# Redesigning an antibody against a DUF7683 protein

The starting design is an antibody Fv modelled against a DUF7683 domain-containing protein from Mycobacteriaceae, with its CDR-H3 loop lying along one of the target's strands.

Target: MLSWWLQGFDRTTERLVQETHLPRLTVAAIRAILNVDDDIPVEPFDFDIPNLDAVRALAAYADEPAAIDETLIYQLGCYEAS

Starting design: VH: QVQLQESGPGLVKPSETLSLTCTVSGGSITDVRYWWGWIRQPPGKGLEWIGSIYYSGSTSYNPSLKSRVTISVDTSKNQFSLKMNSMTAADTAVYYCARERRRESASLRRIVSARLEYWGQGTLVTVSS VL: QSALTQPPSVSGAPGQRVAISCTGSSANIGAGNNVHWYQQLPRTAPKLLIYGNSNRPSGVPDRFSGSQSGTSASLVITGLQPEDEADYFCQSYDNSLNAAVFGTGTKVTVL

Predicted structure:
Amino acid sequence: MLSWWLQGFDRTTERLVQETHLPRLTVAAIRAILNVDDDIPVEPFDFDIPNLDAVRALAAYADEPAAIDETLIYQLGCYEAS
Amino acid sequence: QVQLQESGPGLVKPSETLSLTCTVSGGSITDVRYWWGWIRQPPGKGLEWIGSIYYSGSTSYNPSLKSRVTISVDTSKNQFSLKMNSMTAADTAVYYCARERRRESASLRRIVSARLEYWGQGTLVTVSS
Amino acid sequence: QSALTQPPSVSGAPGQRVAISCTGSSANIGAGNNVHWYQQLPRTAPKLLIYGNSNRPSGVPDRFSGSQSGTSASLVITGLQPEDEADYFCQSYDNSLNAAVFGTGTKVTVL
């Protein structure tokens, strides 16, 4: 089963340090928030998220309020659910 | 775990067309998260990316090879294939297939990474008359 | 096609540290594009060793580490082991070619 994850990376080490499941996120919401054209598939890419407003918009699709760490760099990716 | 296996002829005559197939097992070629790539390595030399395909049929090719290369997918057999025209001795190499994950910058709107996660064992193709 | 440049060989005794450089350009590593590293043991397929500059896949020992700065990247092996004797390739994405590009390869010899 496929699932969407908000992933936070340390700016200095570039290591993954935070993951948040986004079970309610839809492809339509991704396209609107990240401004992805309709002819580009979203699932095969990890997306760099361009700003904190976009991070917050995506985080609203988590089941519980996610803590946004403004010191991290965020990506959105589609992965297999555990 | 996904596994990849190359198959095809080990010997090709000059000017003829190479046809190779990669069979995917332990996973599905229609998995929407992945691209599927071909890479080659001349004996004793480095690696060269040939091209990649998404299961919908979208392709991405190395511009140095694009004029002679076609990559295709057969979802019913869980396979993807490489066709390379006009083979010469310079095309003698081990050919690998691999599962590929891409990264895109939303702000720059371009691909910024393509990593090759799992590789087949490779198949040697010799071009000789 | 342009390759990323690596030294042809490096060597070290068991337990020592070796470093492998990977030099690119403003069209690839210098554009902020990720660097991946592959290990190729003798007569085997390459295996992903480091991805996204510094991340290790499951099963890769922590004695392998990667970094990136400017137009270059580096793979460091600490505590060198005999089984680390292999060829190592860096890889990035080139914006001008719109293609994956590999480094020239480095043979690591364990003395």
């Amino acid at each position: 089963m496929l699932s969407w994850w908000l992933q936070g990376f340390d700016r200095t080490t570039e290591r993954l340090v935070q993951e948040t499941h986004l079970p309610r996120l839809t492809v339509a919401a991704i396209r609107a928030i990240l401004n992805v054209d309709d002819d580009i598939p979203v699932e095969p890419f990890d997306f760099d998220i361009p700003n904190l407003d976009a991070v917050r918009a995506l985080a609203a699709y988590a089941d519980e309020p996610a803590a946004i760490d403004e010191t991290l760099i965020y990506q959105l990716g589609c992965y297999e659910a555990s | 775990q996904v596994q990849l296996q190359e198959s095809g002829p080990g010997l090709v005559k000059p000017s003829e067309t190479l046809s190779l197939t990669c069979t995917v097992s332990g996973g599905s070629i229609t998995d929407v998260r992945y691209w599927w790539g071909w890479i080659r390595q001349p004996p004793g030399k480095g690696l060269e990316w040939i091209g990649s395909i998404y299961y919908s049929g979208s392709t991405s090719y190395n511009p140095s090879l694009k004029s002679r290369v076609t990559i295709s997918v057969d979802t019913s057999k869980n396979q993807f294939s490489l066709k390379m025209n006009s083979m010469t001795a310079a095309d003698t190499a081990v050919y690998y297939c691999a599962r590929e994950r891409r990264r895109e910058s939303a702000s720059l709107r371009r691909i910024v990474s393509a990593r090759l996660e799992y590789w087949g064992q490779g198949t040697l193709v010799t071009v000789s008359s | 096609q342009s390759a990323l440049t690596q030294p042809p060989s490096v060597s070290g005794a068991p337990g020592q540290r070796v470093a492998i450089s990977c030099t690119g350009s403003s069209a690839n590593i210098g554009a902020g594009n990720n660097v991946h590293w592959y290990q190729q043991l003798p007569r085997t397929a390459p295996k992903l060793l480091i991805y996204g500059n510094s991340n290790r896949p499951s099963g890769v020992p922590d004695r392998f580490s990667g970094s990136q700065s400017g137009t270059s990247a580096s793979l460091v092996i600490t505590g060198l082991q005999p089984e680390d004797e292999a060829d190592y390739f860096c890889q990035s994405y080139d914006n001008s070619l719109n293609a994956a590009v590999f480094g020239t390869g480095t043979k690591v010899t364990v003395l």

Every structure and binding verdict here comes from computation rather than measurement. Antibody residues are marked HC (heavy chain) or LC (light chain), and unmarked residues are the target's. Numbering is sequential along each chain.

HC Arg102 and HC Glu104 form backbone hydrogen bonds with the strand carrying Asp46 and Asp48, while neighbouring antibody arginines form salt bridges with those acids. CDR-H1 lies against Leu2, Glu43 and Cys78 to Glu80, CDR-H2 covers Pro41 and Pro44, and CDR-L2 reaches Thr13 and Glu14.

## Round 1

How does a variant with HC Tyr54→Trp and HC Ser58→Thr fare against the starting design? It is predicted to bind better and becomes the working design.

HC Trp54 rests on Pro41 and Pro44, as the tyrosine did, while HC position 58 makes no steady contact either way. Elsewhere, HC Trp35 gains Phe45, and HC Arg101 lets go of Glu43 and Phe45. The broader ring may cover the prolines better, but this round cannot separate the replacements.

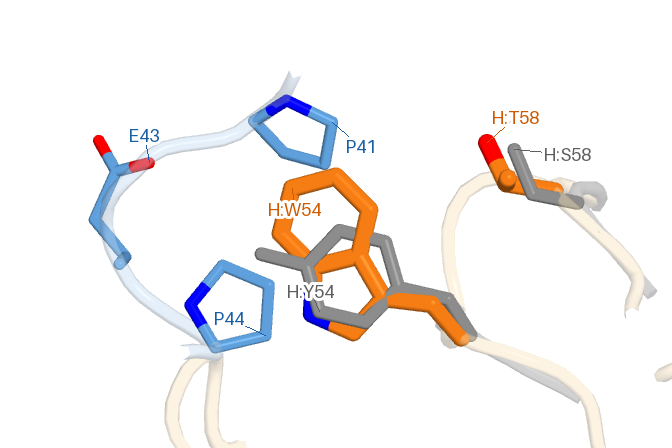
HC Tyr54→Trp and HC Ser58→Thr with Pro41, Glu43 and Pro44, showing old side chains in gray, new ones in orange and target residues in blue. Here and below, any dashes link polar atoms that lie close in one sampled model; the text follows the consensus of the predictions, so the two can differ.

## Round 2

Does the antibody bind better with HC Arg101→Tyr and LC Gly52→Trp? No, predicted binding is far worse.

HC Arg101 forms a salt bridge with Asp46 and a hydrogen bond to the Cys78 backbone, while LC Gly52 grazes Glu14. The variant cannot be placed reliably, so lost charge and added bulk are only possible causes.

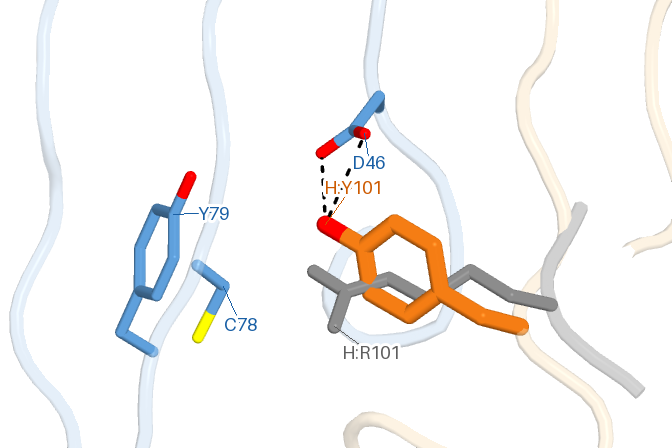
HC Arg101→Tyr with Asp46, Cys78 and Tyr79.

## Round 3

Would skipping HC Arg103→Val with LC Asn53→Lys mean missing a better binder? No, computed binding declines sharply.

HC Arg103 pairs with Asp48 and lies against Asp46 and Gln75, and LC Asn53 hydrogen-bonds to Glu14. Valine cannot form the salt bridge, although no dependable structure shows what follows.

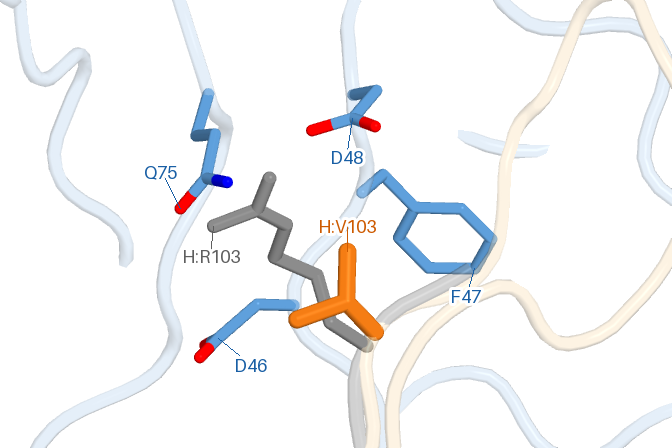
HC Arg103→Val with Asp46, Phe47, Asp48 and Gln75.

## Round 4

What do HC Val32→Ser and HC Arg102→Glu do to binding? It is predicted to become much weaker.

HC Val32 touches Leu2 and Glu43, while HC Arg102 rests on Phe45 and pairs with the Asp46 backbone. The variant's placement is uncertain. Serine offers less nonpolar surface, and the acidic strand may repel glutamate.

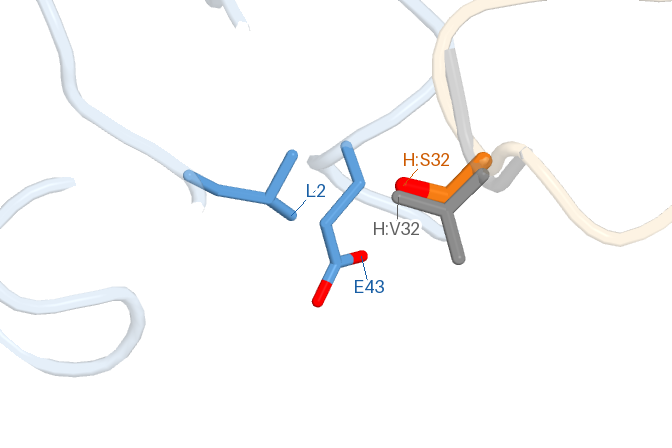
HC Val32→Ser with Leu2 and Glu43, the variant overlaid on the earlier design's pose.

## Round 5

Would HC Arg101→Gln and HC Arg109→Ser make binding worse or better? Far worse, according to the prediction.

These arginines form salt bridges with Asp46 and Asp37, respectively, and the variant finds no convincing fit. Glutamine and serine can hydrogen-bond but carry no charge, which suggests that polarity alone is insufficient at one or both sites.

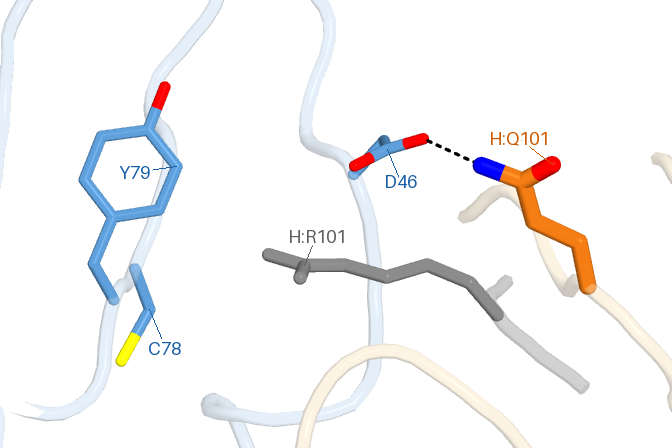
HC Arg101→Gln with Asp46, Cys78 and Tyr79.

## Round 6

Could HC Ser105→Met and HC Arg109→Pro weaken the interaction? Yes, they are expected to weaken it greatly.

HC Ser105 only brushes Asp48, whereas HC Arg109 holds Asp37 and the Asn35 backbone. Proline removes the charge and could distort the loop, but the modelled complex is too uncertain to tell.

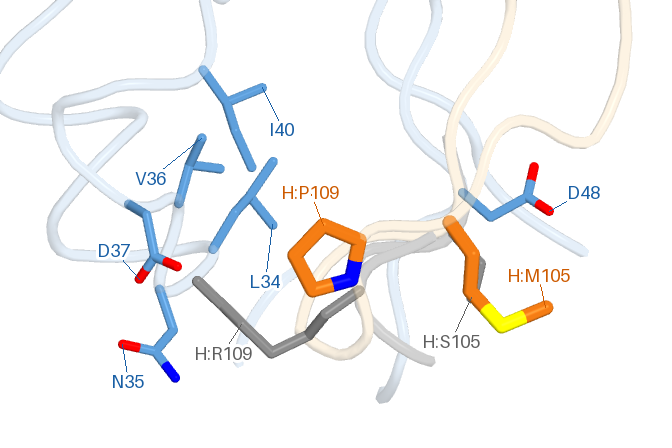
HC Arg109→Pro and HC Ser105→Met with Leu34 to Asp37, Ile40 and Asp48.

## Round 7

How does HC Glu104→Tyr compare with the working design? It fares better in the prediction and is carried forward.

HC Tyr104 keeps the backbone bonds to Asp46 and Asp48 and the packing against Phe45 and Phe47, and it adds Ile40. An aromatic ring probably suits this hydrophobic patch, bordered by acids, better than a carboxylate does. Among other shifts, HC Trp35 gains a hydrogen bond to the Pro44 backbone, and HC Arg33 leaves Leu2 and Glu80.

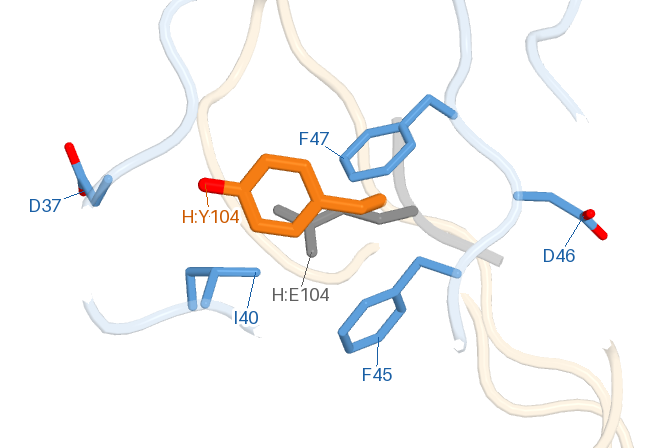
HC Glu104→Tyr with Asp37, Ile40, Phe45, Asp46 and Phe47.

## Round 8

Is binding better with HC Trp54→Tyr and HC Arg109→Gln? No, it is computed to be far worse.

HC Gln109 hydrogen-bonds to the Asn35 backbone, but the Asp37 salt bridge is gone. HC Tyr54 keeps Pro44 and trades Glu43 for Pro41, while HC Trp35 loses its Pro44 hydrogen bond and Phae45 contact. Both the lost charge and the smaller ring may contribute.

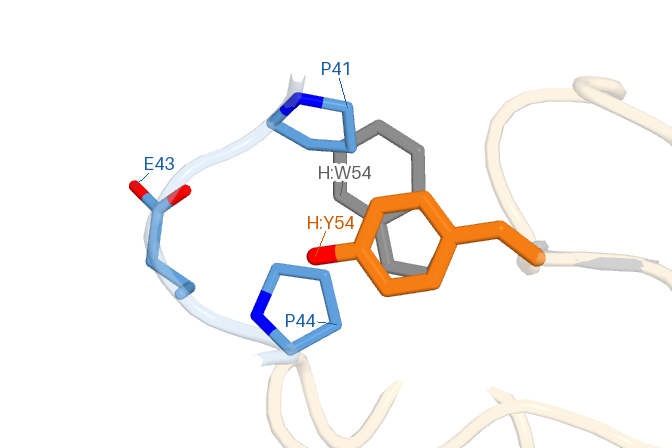
HC Trp54→Tyr with Pro41, Glu43 and Pro44, the earlier binder overlaid on the new pose.

## Round 9

Would passing over HC Tyr104→Phe with HC Ser105→Phe cost us a better binder? No, predicted binding declines.

HC Phe104 keeps the tyrosine's contacts, and HC Phe105 presses against Asp48, which the serine hardly reached. The contacts do not explain the decline, though the missing hydroxyl or a nonpolar ring beside an acid might.

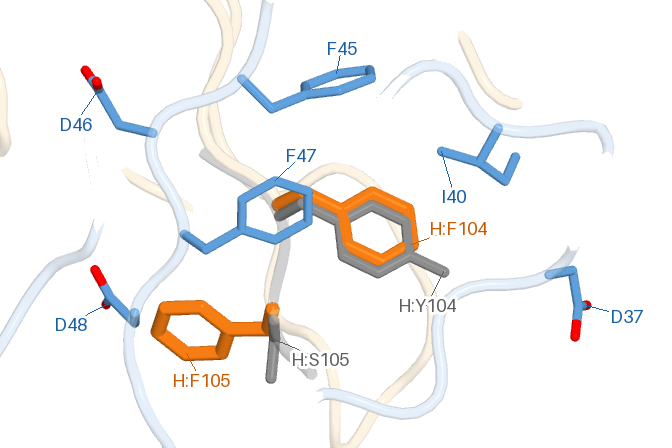
HC Tyr104→Phe and HC Ser105→Phe with Asp37, Ile40 and Phe45 to Asp48.

## Round 10

What follows from HC Tyr104→Asn and HC Ser107→Asp? Modelled binding becomes much weaker.

No trustworthy pose emerges. Asparagine lacks the ring that covers Ile40, Phe45 and Phe47. HC Ser107 only skims Pro50, but aspartate there brings negative charge toward an acidic surface, so either replacement could be responsible.

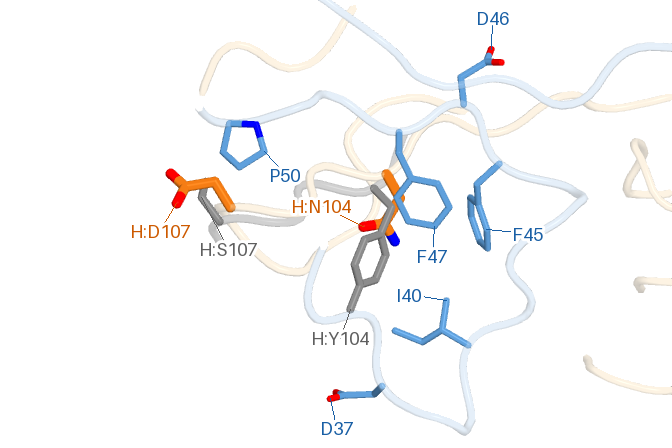
HC Tyr104→Asn and HC Ser107→Asp with Ile40, Phe45, Phe47 and Pro50.

## Round 11

Would HC Trp35→Phe make this a worse binder or a better one? Neither: predicted binding is about the same, and the working design stays.

HC Phe35 still covers Pro44 and Phe45 but cannot hydrogen-bond to the Pro44 backbone. That bond may be dispensable, or a new salt bridge between HC Arg33 and Glu80 may offset its loss.

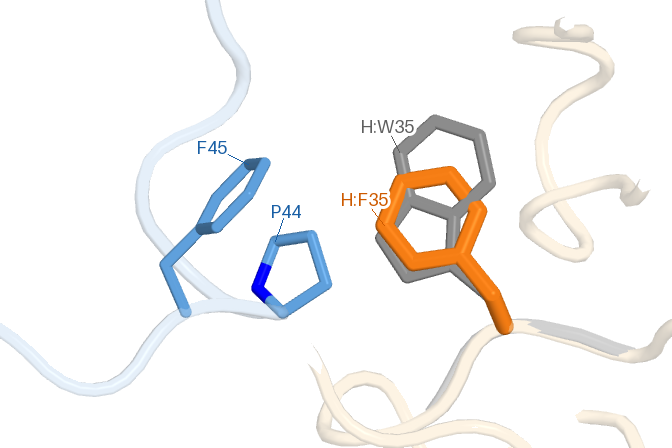
HC Trp35→Phe with Pro44 and Phe45, the earlier binder overlaid on the new pose.

## Round 12

Could HC Ser105→Lys and HC Arg109→Ile weaken binding? Yes, the predicted loss is large.

HC Lys105 lies against Asp48 without forming a salt bridge, and HC Ile109 has no lasting contact with the target. Losing the Asp37 pairing is a plausible cause, and a positive charge elsewhere in the loop apparently does not compensate.

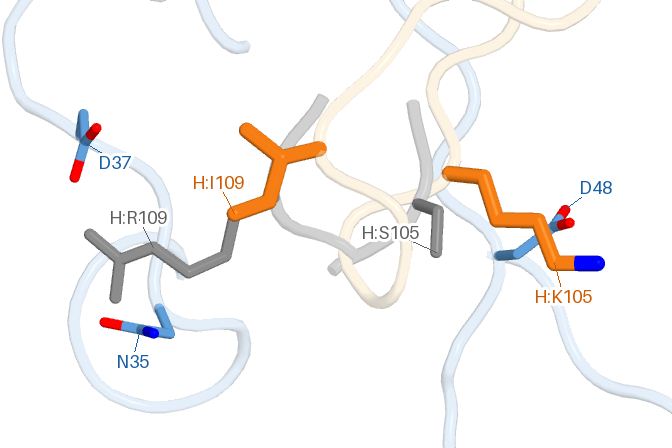
HC Arg109→Ile and HC Ser105→Lys with Asn35, Asp37 and Asp48.

## Round 13

How does the variant with HC Trp54→Tyr and HC Tyr104→Phe fare? It is predicted to bind worse than the working design.

HC Tyr54 again exchanges Glu43 for Pro41, while HC Phe104 preserves its position's contacts. The smaller ring over Pro44 may be the cause, but the hydroxyl lost at HC position 104 cannot be excluded.

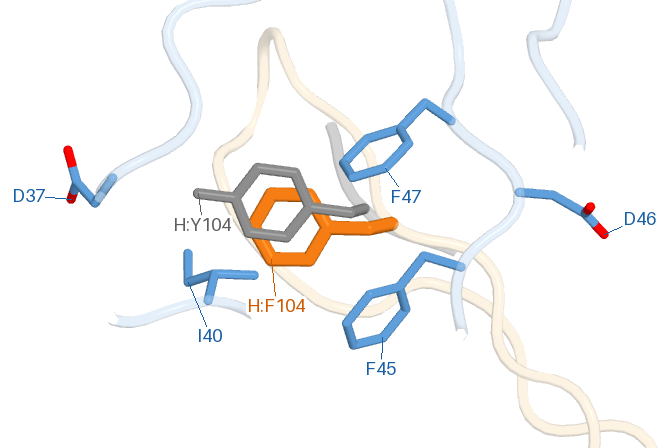
HC Tyr104→Phe with Asp37, Ile40, Phe45, Asp46 and Phe47.

## Round 14

Does binding improve with HC Trp54→Met and HC Arg109→Thr? No, it is expected to be far worse.

HC Met54 keeps Pro44 but loses Glu43, and HC Thr109 gives up Asp37 without finding another partner. A flexible chain may cover proline less well than a flat ring, and the missing salt bridge probably adds to the loss.

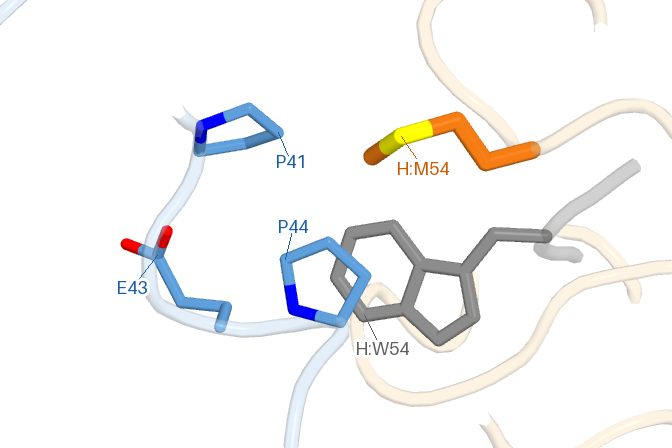
HC Trp54→Met with Pro41, Glu43 and Pro44.

## Round 15

If we dropped HC Val32→Ser with HC Trp54→Tyr, would we miss a better binder? No, modelled binding falls steeply.

HC Val32 now nestles against Leu2, Cys78 and Tyr79, whereas serine only grazes Leu2, Glu43 and Pro44. HC Tyr54 retains Pro44 but loses Glu43. Thinner packing at both sites is a likely explanation.

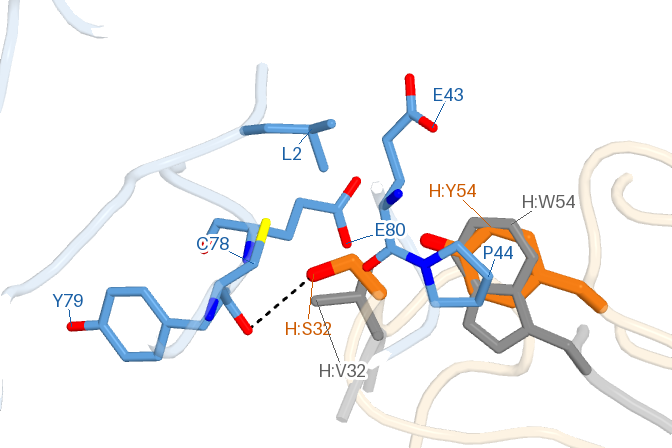
HC Val32→Ser and HC Trp54→Tyr with Leu2, Glu43, Pro44 and Cys78 to Glu80.

## Round 16

What effect do HC Asp31→Glu and HC Arg33→Lys have? Predicted binding becomes much stronger, and both join the working design.

HC Glu31 just reaches Glu80, where aspartate had no steady contact, and HC Lys33 keeps Tyr79 but releases Cys78. New hydrogen bonds link the HC Val32 backbone to Glu80 and the HC Ala106 backbone to that of Asp48. The replaced side chains' own contacts explain little, so the pair may help by letting the loops settle differently.

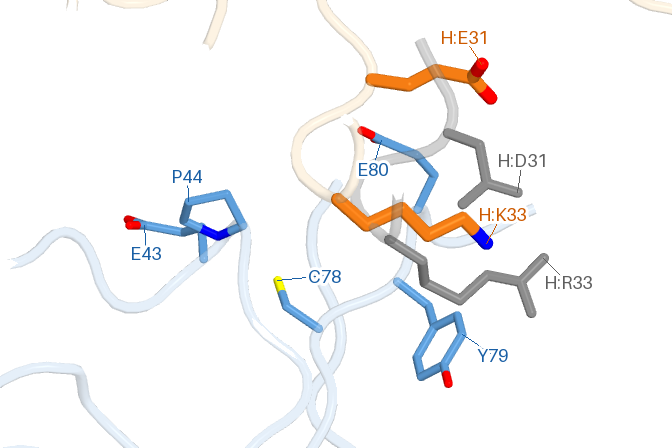
HC Arg33→Lys and HC Asp31→Glu with Glu43, Pro44 and Cys78 to Glu80.

## Round 17

Would HC Trp54→Tyr and HC Arg102→Ser worsen binding or improve it? They are predicted to worsen it.

HC Ser102 keeps the arginine's Phe45 contact and backbone bond to Asp46. HC Tyr54 loses Pro41 and Glu43, and HC Trp35 loses its hydrogen bond to Pro44. A new salt bridge from HC Lys33 to Asp46 seems insufficient to make up for this.

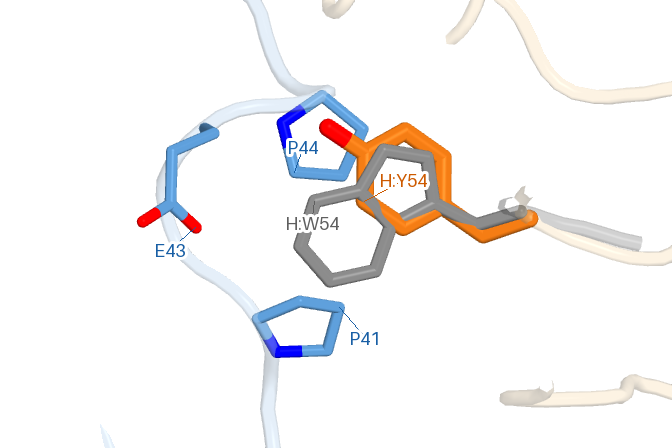
HC Trp54→Tyr with Pro41, Glu43 and Pro44.

## Round 18

Could HC Arg102→Ser alone weaken the interaction? That is unlikely: computed binding stays similar, and the working design is kept.

The Phe45 contact and Asp46 backbone bond survive, and HC Lys33 again pairs with Asp46. HC position 102 appears to act mainly through its backbone, which points to HC Trp54→Tyr as the cause of the loss in round 17.

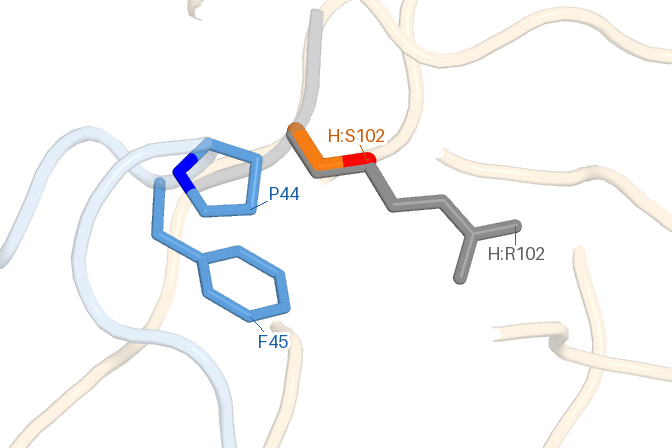
HC Arg102→Ser with Pro44 and Phe45.

## The final design

The best design comes from round 16 and carries HC Asp31→Glu, HC Arg33→Lys, HC Tyr54→Trp, HC Ser58→Thr and HC Glu104→Tyr. It is predicted to bind far better than the start, with a confidently modelled interface.

Final design: VH: QVQLQESGPGLVKPSETLSLTCTVSGGSITEVKYWWGWIRQPPGKGLEWIGSIWYSGTTSYNPSLKSRVTISVDTSKNQFSLKMNSMTAADTAVYYCARERRRYSASLRRIVSARLEYWGQGTLVTVSS VL: QSALTQPPSVSGAPGQRVAISCTGSSANIGAGNNVHWYQQLPRTAPKLLIYGNSNRPSGVPDRFSGSQSGTSASLVITGLQPEDEADYFCQSYDNSLNAAVFGTGTKVTVL

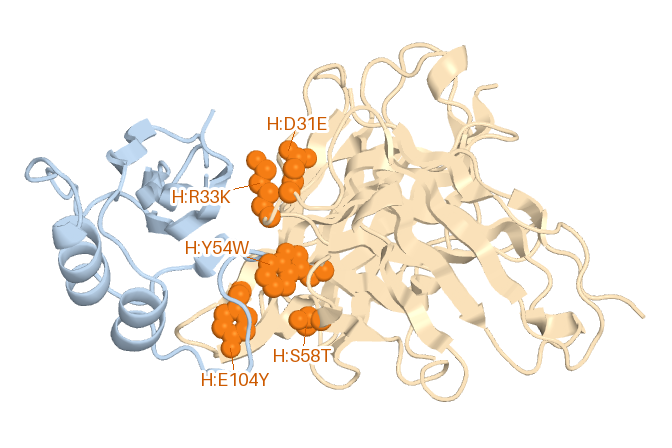
The final complex, with the target in pale blue, the antibody in pale orange and side chains that differ from the start as orange spheres.

## What this target wants

The predictions favor a CDR-H3 whose backbone pairs with Asp46 and Asp48 through HC positions 102, 104 and 106. Around that pairing they favor aromatic rings: HC Tyr104 over Ile40, Phe45 and Phe47, and HC Trp54 over Pro41, Glu43 and Pro44. Tryptophan and phenylalanine serve about equally at HC position 35, as do arginine and serine at HC position 102.

They also favor positive charge facing the target's acids, with HC Arg101 at Asp46, HC Arg103 at Asp48 and HC Arg109 at Asp37. Every variant lacking one of these fares far worse, although each carries another replacement too. In CDR-H1, they favor nonpolar HC Val32 against Leu2, flanked by HC Glu31 and HC Lys33 as a pair.

On this computed evidence, avoid neutralizing those three arginines or shrinking HC Trp54. Serine at HC position 32, added acids in CDR-H3 and phenylalanine at HC position 104 also accompany weaker predicted binding, though none is tested alone.